# Mutating an antibody Fv against a DsrE family protein

Target, a DsrE family protein from Pseudomonadota: MSKKHAFVVYSGSGETGRVFHALVHAKQALHRGDVAEVYFAAEGTFWPAALAQPDHAMHGLFDDLLRQEVIRGACENCARAFGHAESAGQVCSLISGPQESFGQIDILGLEDAGYRVWLF

Starting Fv, numbered sequentially along each chain: VH: EVKLVESGGGLVKPGGSLKLSCAASGFTFNEYEMSWVRQTPEKRLEWVVSISPAGLYKYLDSVKGRFTVSRDNARNILYLQMTSLRSEDTAMYFCARDGRTKTGRSIGMDVWGAGTSVTVSS VL: DVLMTQTPLSLPVSLGDQASISCRSSQTVEYSSGINKLDWFLQKPGQSPKLLIYKASNRASGVPDRFSGSGSGTDFTLKISRVEAEDLGVYYCFQTFKQPFTFGGGTKLEIK

The predicted pose of the binder on its target:
């Protein structure tokens, strides 16, 4: 009877604490035997490339989640709009949502699919 | 028994439309990403589209704007609406499940249907 | 698009032989994490493809241990230690690193 959690990071480079807590709680969900998925959108599409750098303070946490396939991807439209598409695409998938969400990460669709959605 | 059964293929003229269906059984459909893959008469395999349980999708650029993937999680059906069909869309269309471990890690397309044939010809 | 090149195109064997099939990608299919998004399928005549190997080296459920996958980055190999009649068919590699996801052109394993 595991639960499903989606952690969606909107916050950008100036809000390190928000991305940190998203990753920490994703790891917490895994330790409970729950499903955890992390998505990057808006300014948060900065983070995949930054966190992939070996000298970043959160690299170890991020790399562990990458290896466990918890990092599901970054919004393609957002990544292109903010200039992160090429760099983020080397780290994780670029993804699109349906027309109903105007191509964005569909947080209401995640809820309908049984995810508890957490925004950072 | 995990099964995927495609239907809705046929012969259609260029510019025409078809809607493919894939009926899923034997597993919790709404927990799996699903894909359409086609095989041309030359036996080339081409991935067409994947769709997550939440309707997040990835698709082949050449079908963008012409094909629409959707899913009905209550009825366990995957759909592919095809419009503006071209001769190069002629293929056997397979429905596939993207497998996952108990911890949610991907396995790849571990269950395939037998396919439904689409022929686009004048 | 990531081009997947398989060699050889056709591989004639005798039953009991070792077989080796190569798949080369035009760019890396390995994420910075070290995960290789490379799968192998076997398609027997008249059947749909069946998953053999995922993430370069992991055998799918029910796949005999005579099948092994190796490689990373751009170069991958599928080996069959002792070919059996049920192994005959066309082998495809497949990358899911970068959209559009792409298959190799296939390698036909057939009897000499």

All structures and binding effects here come from computation, with nothing measured at the bench.

## Heavy A54M + L56F

Per the predictions, heavy A54M + L56F appears to compromise binding badly. Both CDR-H2 side chains actually touch more of the target. Heavy M54 adds target A113 and Y115 to its L110 contact, while heavy F56 reaches beyond target Y39 to I95, G97, P98, I105, D106 and L110.

Meanwhile, the heavy G104 backbone loses its hydrogen bond to target R72. The added bulk may shift the Fv, though the contacts don't settle the cause. The starting Fv remains the working design.

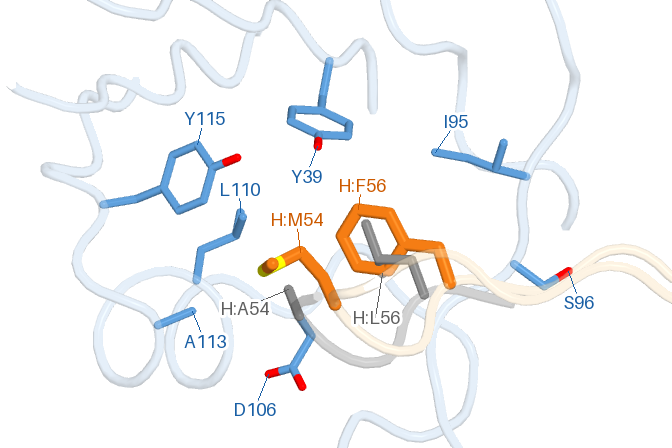
Heavy A54M + L56F near target Y39, I95 and L110, with old side chains in gray, new ones in orange and target residues in blue. In every panel, a dashed line is a polar contact in that particular model; the discussion ignores those that don't recur across predictions.

## Heavy S106K + light Y31S

Once heavy S106K + light Y31S is made, the predicted interaction is undermined, so the pair is dropped. In CDR-H3, heavy K106 keeps the backbone hydrogen bond to target E69 but loses the one from serine's hydroxyl. In CDR-L1, light Y31 lies against target Q90, V91 and C92 and hydrogen-bonds to S93, whereas the much shorter serine makes no lasting contact. Either loss could matter.

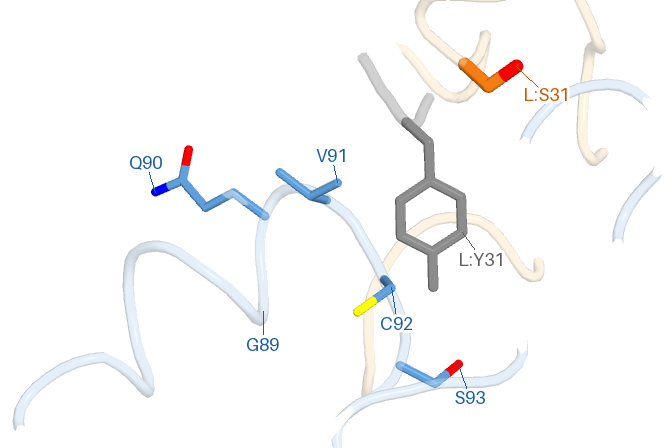
Light Y31S beside target Q90, V91, C92 and S93.

## Heavy A54N + light F97H

With heavy A54N + light F97H, modelled interaction with the target is favored, and this candidate becomes the working design. Heavy N54 sits against target L110 as alanine does, and light H97 in CDR-L3 only grazes target Q90, much like phenylalanine. Light Y31 picks up target L66, while heavy G104 loses its bond to target R72. These small shifts don't explain the gain or assign it to either mutation.

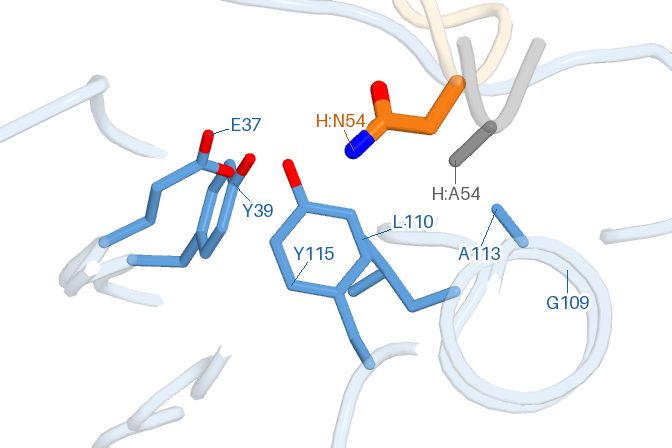
Heavy A54N near target Y39, L110 and Y115.

## Heavy Y57P

Heavy Y57P modifies CDR-H2, and predicted affinity falls sharply. Heavy Y57 pairs backbone to backbone with target S96, hydrogen-bonds to the G97 backbone and rests against both. Proline has neither an amide hydrogen nor an aromatic ring, so it plausibly disrupts this arrangement. The complex can't be placed reliably, which leaves that explanation tentative. Tyrosine stays.

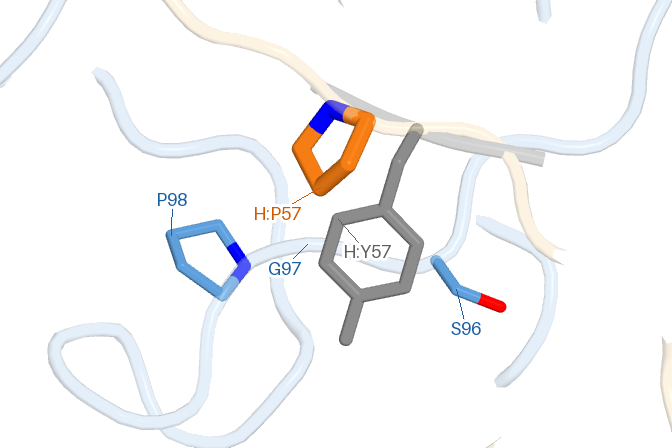
Heavy Y57P alongside target S96, G97 and P98.

## Heavy G104E + light Y31I

In the model, heavy G104E + light Y31I appears to weaken binding and is set aside. Heavy G104 only brushes target E69, and glutamate finds no stable partner. Light I31 gives up tyrosine's contact with target L66.

Heavy R105 gains a salt bridge to target E37 but also approaches the like-charged R72, and heavy S106 loses its side-chain bond to target E69. An extra acid near that glutamate may unsettle CDR-H3, although the light mutation could be just as responsible.

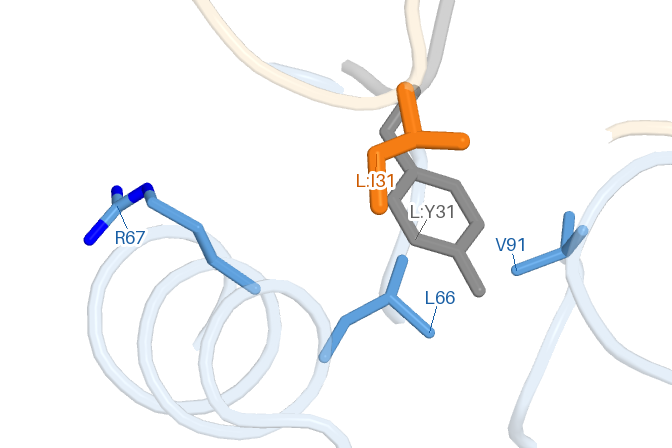
Light Y31I near target L66, R67 and V91.

## Heavy S106Q + light Y31Q

Once heavy S106Q + light Y31Q is made, the predicted interaction is about that of the working design, which stays unchanged. Heavy Q106 retains only the backbone bond to target E69, and light Q31 still reaches target L66. Light H97 gains a hydrogen bond to the target Q90 backbone, perhaps offsetting the lost hydroxyl. So neither the serine nor the aromatic ring looks indispensable.

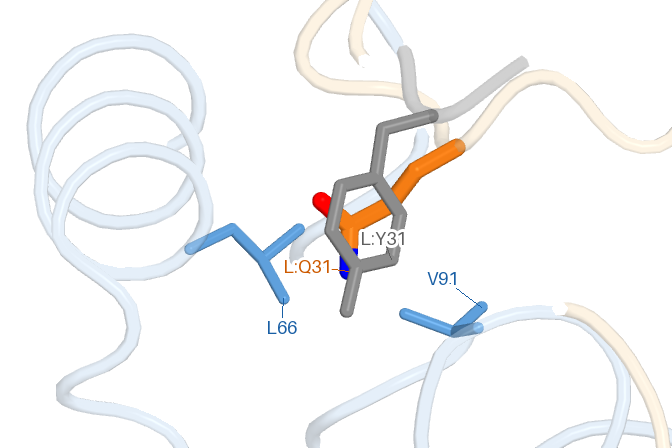
Light Y31Q next to target L66 and V91.

## Heavy Y57K + light G34L

Under heavy Y57K + light G34L, modelled binding is strongly disfavored, and neither mutation is kept. Heavy K57 preserves the backbone pairing with target S96 but loses tyrosine's packing and its bond to target G97. Heavy R105 and the heavy S106 hydroxyl also let go of target E69.

Together with the proline result, this suggests the tyrosine side chain matters. Light 34 has no lasting target contact before or after, but replacing its glycine could still strain CDR-L1.

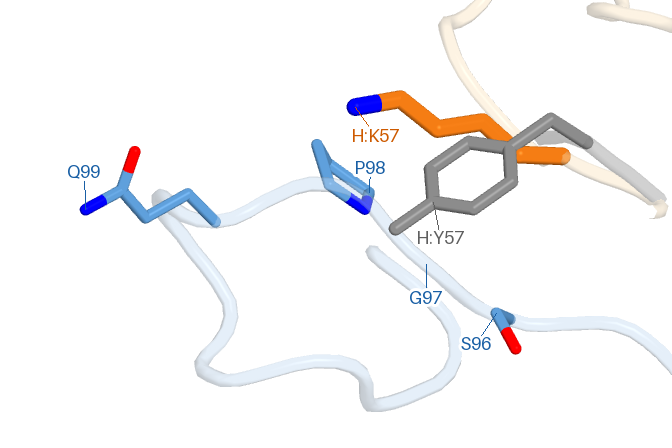
Heavy Y57K beside target S96, G97 and P98.

## Heavy R105L + light S32N

The next candidate carries heavy R105L + light S32N, and its predicted affinity falls, so it is discarded. Heavy L105 keeps arginine's contact with target E69 and adds Q68. Light S32 hydrogen-bonds to target D63, whereas asparagine only skims H59 and D63. That missing bond is a plausible cost, though the two mutations aren't separated.

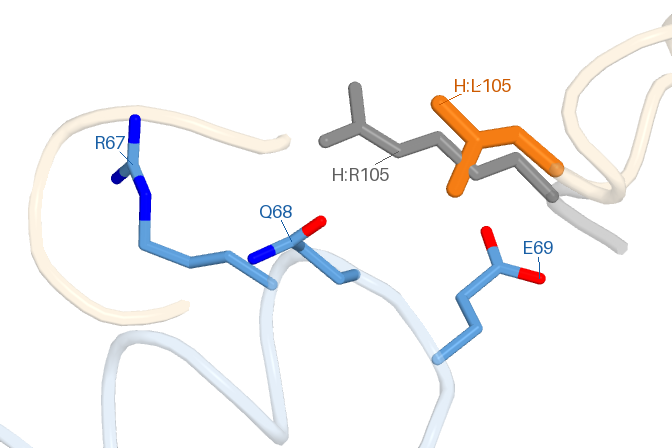
Heavy R105L near target R67, Q68 and E69.

## Heavy R100L + light S33N

By the computation, heavy R100L + light S33N appears to hurt binding severely and is not carried forward. In the working design, heavy R100 in CDR-H3 forms a salt bridge with target E69, despite lying near the positive R72. Leucine can't supply that charge and loses contact.

Light 33 goes from grazing the target to touching L66 and forming a backbone bond with R67. However, heavy S106 loses its side-chain bond to target E69 and light Y31 leaves target L66, so these losses may outweigh the gain.

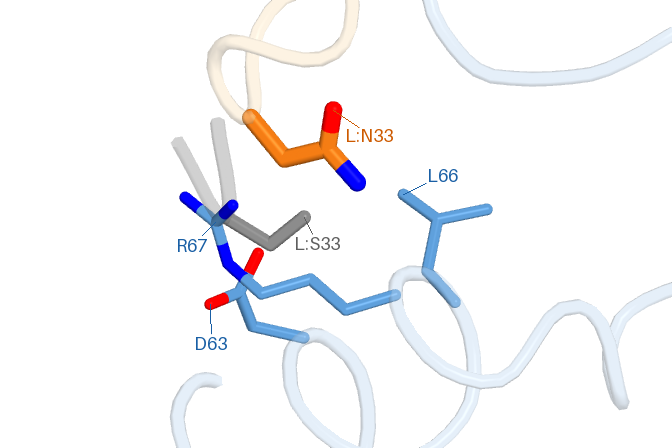
Light S33N beside target D63, L66 and R67.

## Heavy S52D

Once heavy S52D is made, the predicted interaction is strengthened, giving a new working design. Neither serine nor aspartate holds a contact with the target from this CDR-H2 position. Elsewhere, light H97 gains a bond to the target Q90 backbone, and heavy D61 approaches the like-charged target E76. The benefit may be indirect, through loop shape or longer-range attraction to target R72, but the contacts don't establish this.

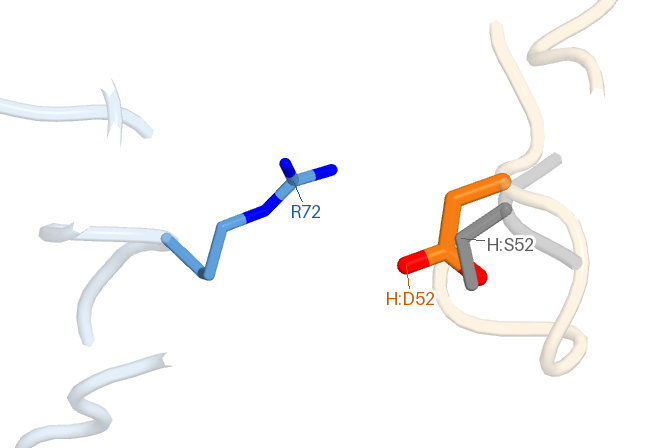
Heavy S52D shown with target R72.

## Light Y31P + S32D

Under light Y31P + S32D, the modelled interaction is heavily disfavored, so the working design stands. Light P31 loses target L66. Light S32 hydrogen-bonds to both the backbone and side chain of target D63 and leans on R67, while aspartate touches only target H59.

Repulsion from target D63 is plausible, and proline may distort the loop. A new salt bridge from heavy E33 to target R72 doesn't rescue the candidate.

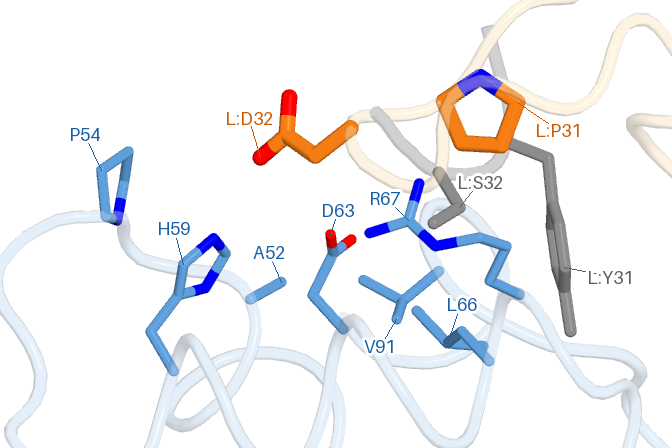
Light Y31P + S32D near target H59, D63, L66 and R67.

## Light S32M + I35E

Light S32M + I35E alters CDR-L1, and predicted affinity drops steeply, so both mutations are left behind. Light M32 spreads over target A52, H59, F62, D63 and L66, but gives up serine's hydrogen bonds. Light E35 trades isoleucine's contact with target R67 for a position near the negative E69. The extra nonpolar contact seems unable to pay for lost bonds and charge repulsion.

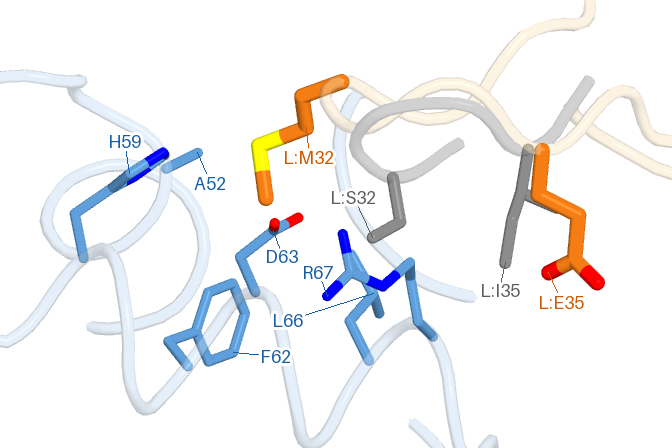
Light S32M + I35E near target F62, D63, L66 and R67.

## Heavy S106I + light Y31P

Per the model, heavy S106I + light Y31P appears to compromise binding greatly, and the working design is retained. Heavy I106 touches target E69 but makes neither of serine's hydrogen bonds, including the backbone bond that lysine and glutamine keep. Light P31 again loses target L66, and heavy R105 leaves target Q68 and E69. Both loops seem to lose their grip.

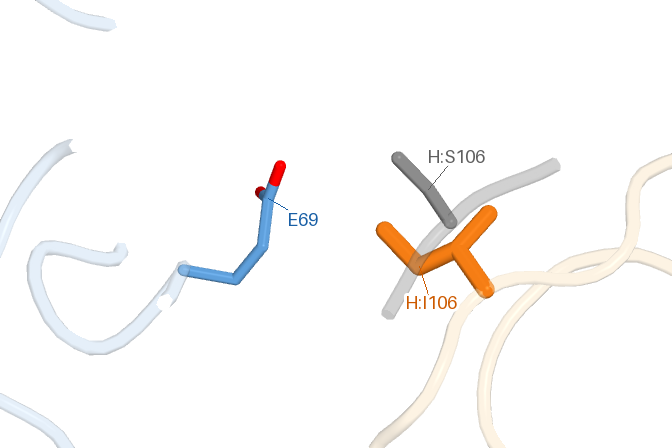
Heavy S106I next to target E69.

## Heavy R105T

Once heavy R105T is made, predicted binding is essentially preserved, and the mutation is not adopted. Threonine lies against target Q68 and E69 just as arginine does, while heavy E33 gains a salt bridge to target R72. Heavy 105 apparently needs neither length nor positive charge, which makes light S32N the likelier cost in the earlier R105L pair.

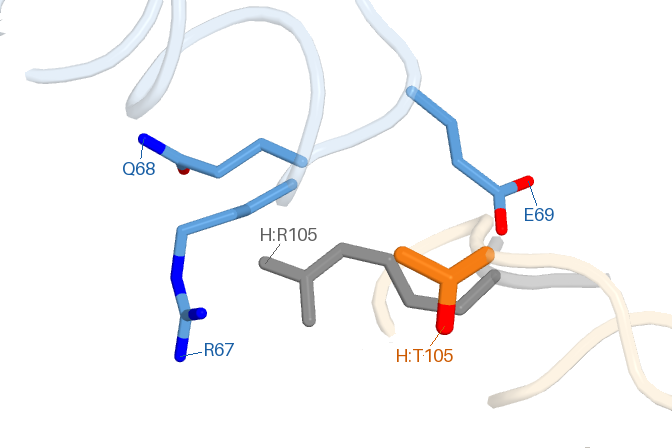
Heavy R105T beside target R67, Q68 and E69.

## Light I35L + T96S

With light I35L + T96S, modelled interaction is favored, and this becomes the working design. Light L35 keeps isoleucine's contact with target R67, while light 96 in CDR-L3 has no lasting target contact either way. Light S32 now also touches target L66, and light H97 reaches target V91. The loops may seat a little differently, but neither mutation can be credited alone.

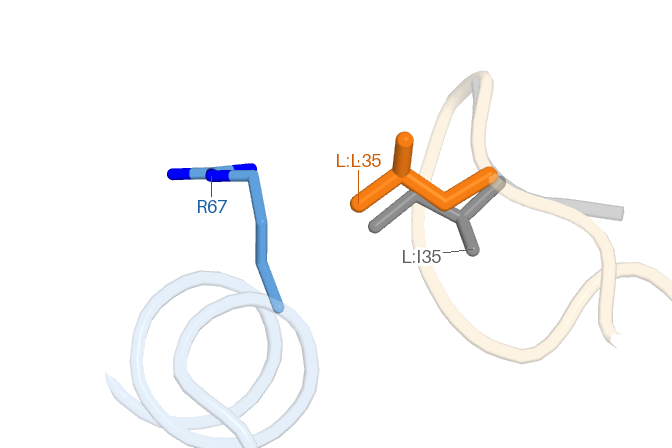
Light I35L against target R67.

## The final design and what the target wants

The best design overall carries heavy S52D + A54N and light I35L + T96S + F97H. Its predicted binding is far better than that of the starting Fv, and its interface is modelled with confidence.

Final sequences: VH: EVKLVESGGGLVKPGGSLKLSCAASGFTFNEYEMSWVRQTPEKRLEWVVSIDPNGLYKYLDSVKGRFTVSRDNARNILYLQMTSLRSEDTAMYFCARDGRTKTGRSIGMDVWGAGTSVTVSS VL: DVLMTQTPLSLPVSLGDQASISCRSSQTVEYSSGLNKLDWFLQKPGQSPKLLIYKASNRASGVPDRFSGSGSGTDFTLKISRVEAEDLGVYYCFQSHKQPFTFGGGTKLEIK

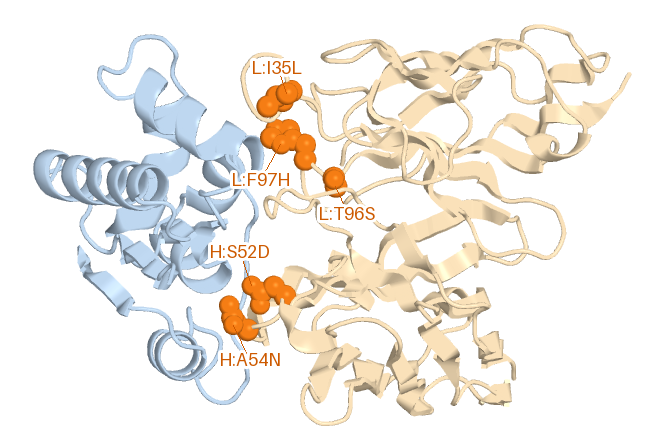
The final complex, with the target in pale blue, the binder in pale orange and side chains that differ from the start as orange spheres.

On the heavy chain, the predictions favor tyrosine at 57 against target S96 and G97, and modest side chains at 54 and 56 against target L110 and Y39. They favor polar partners around target E69: heavy S106, especially its backbone bond, and light K55, which forms a salt bridge. Heavy R100 looks worth keeping, although its own bridge is absent from the final model. Heavy 105 tolerates threonine, and aspartate is preferred to serine at heavy 52.

On the light chain, they favor serine at 32 for target D63, tyrosine or possibly glutamine at 31 for target L66, and a nonpolar residue at 35 for target R67. Light H97, K98 and Q99 add hydrogen bonds to target Q90 and L94.

The predictions disfavor proline at heavy 57 or light 31, acids near target D63 or E69, and bulk that adds contact at the expense of hydrogen bonds. Most of these preferences come from paired mutations, so treat the single-position assignments as inferences.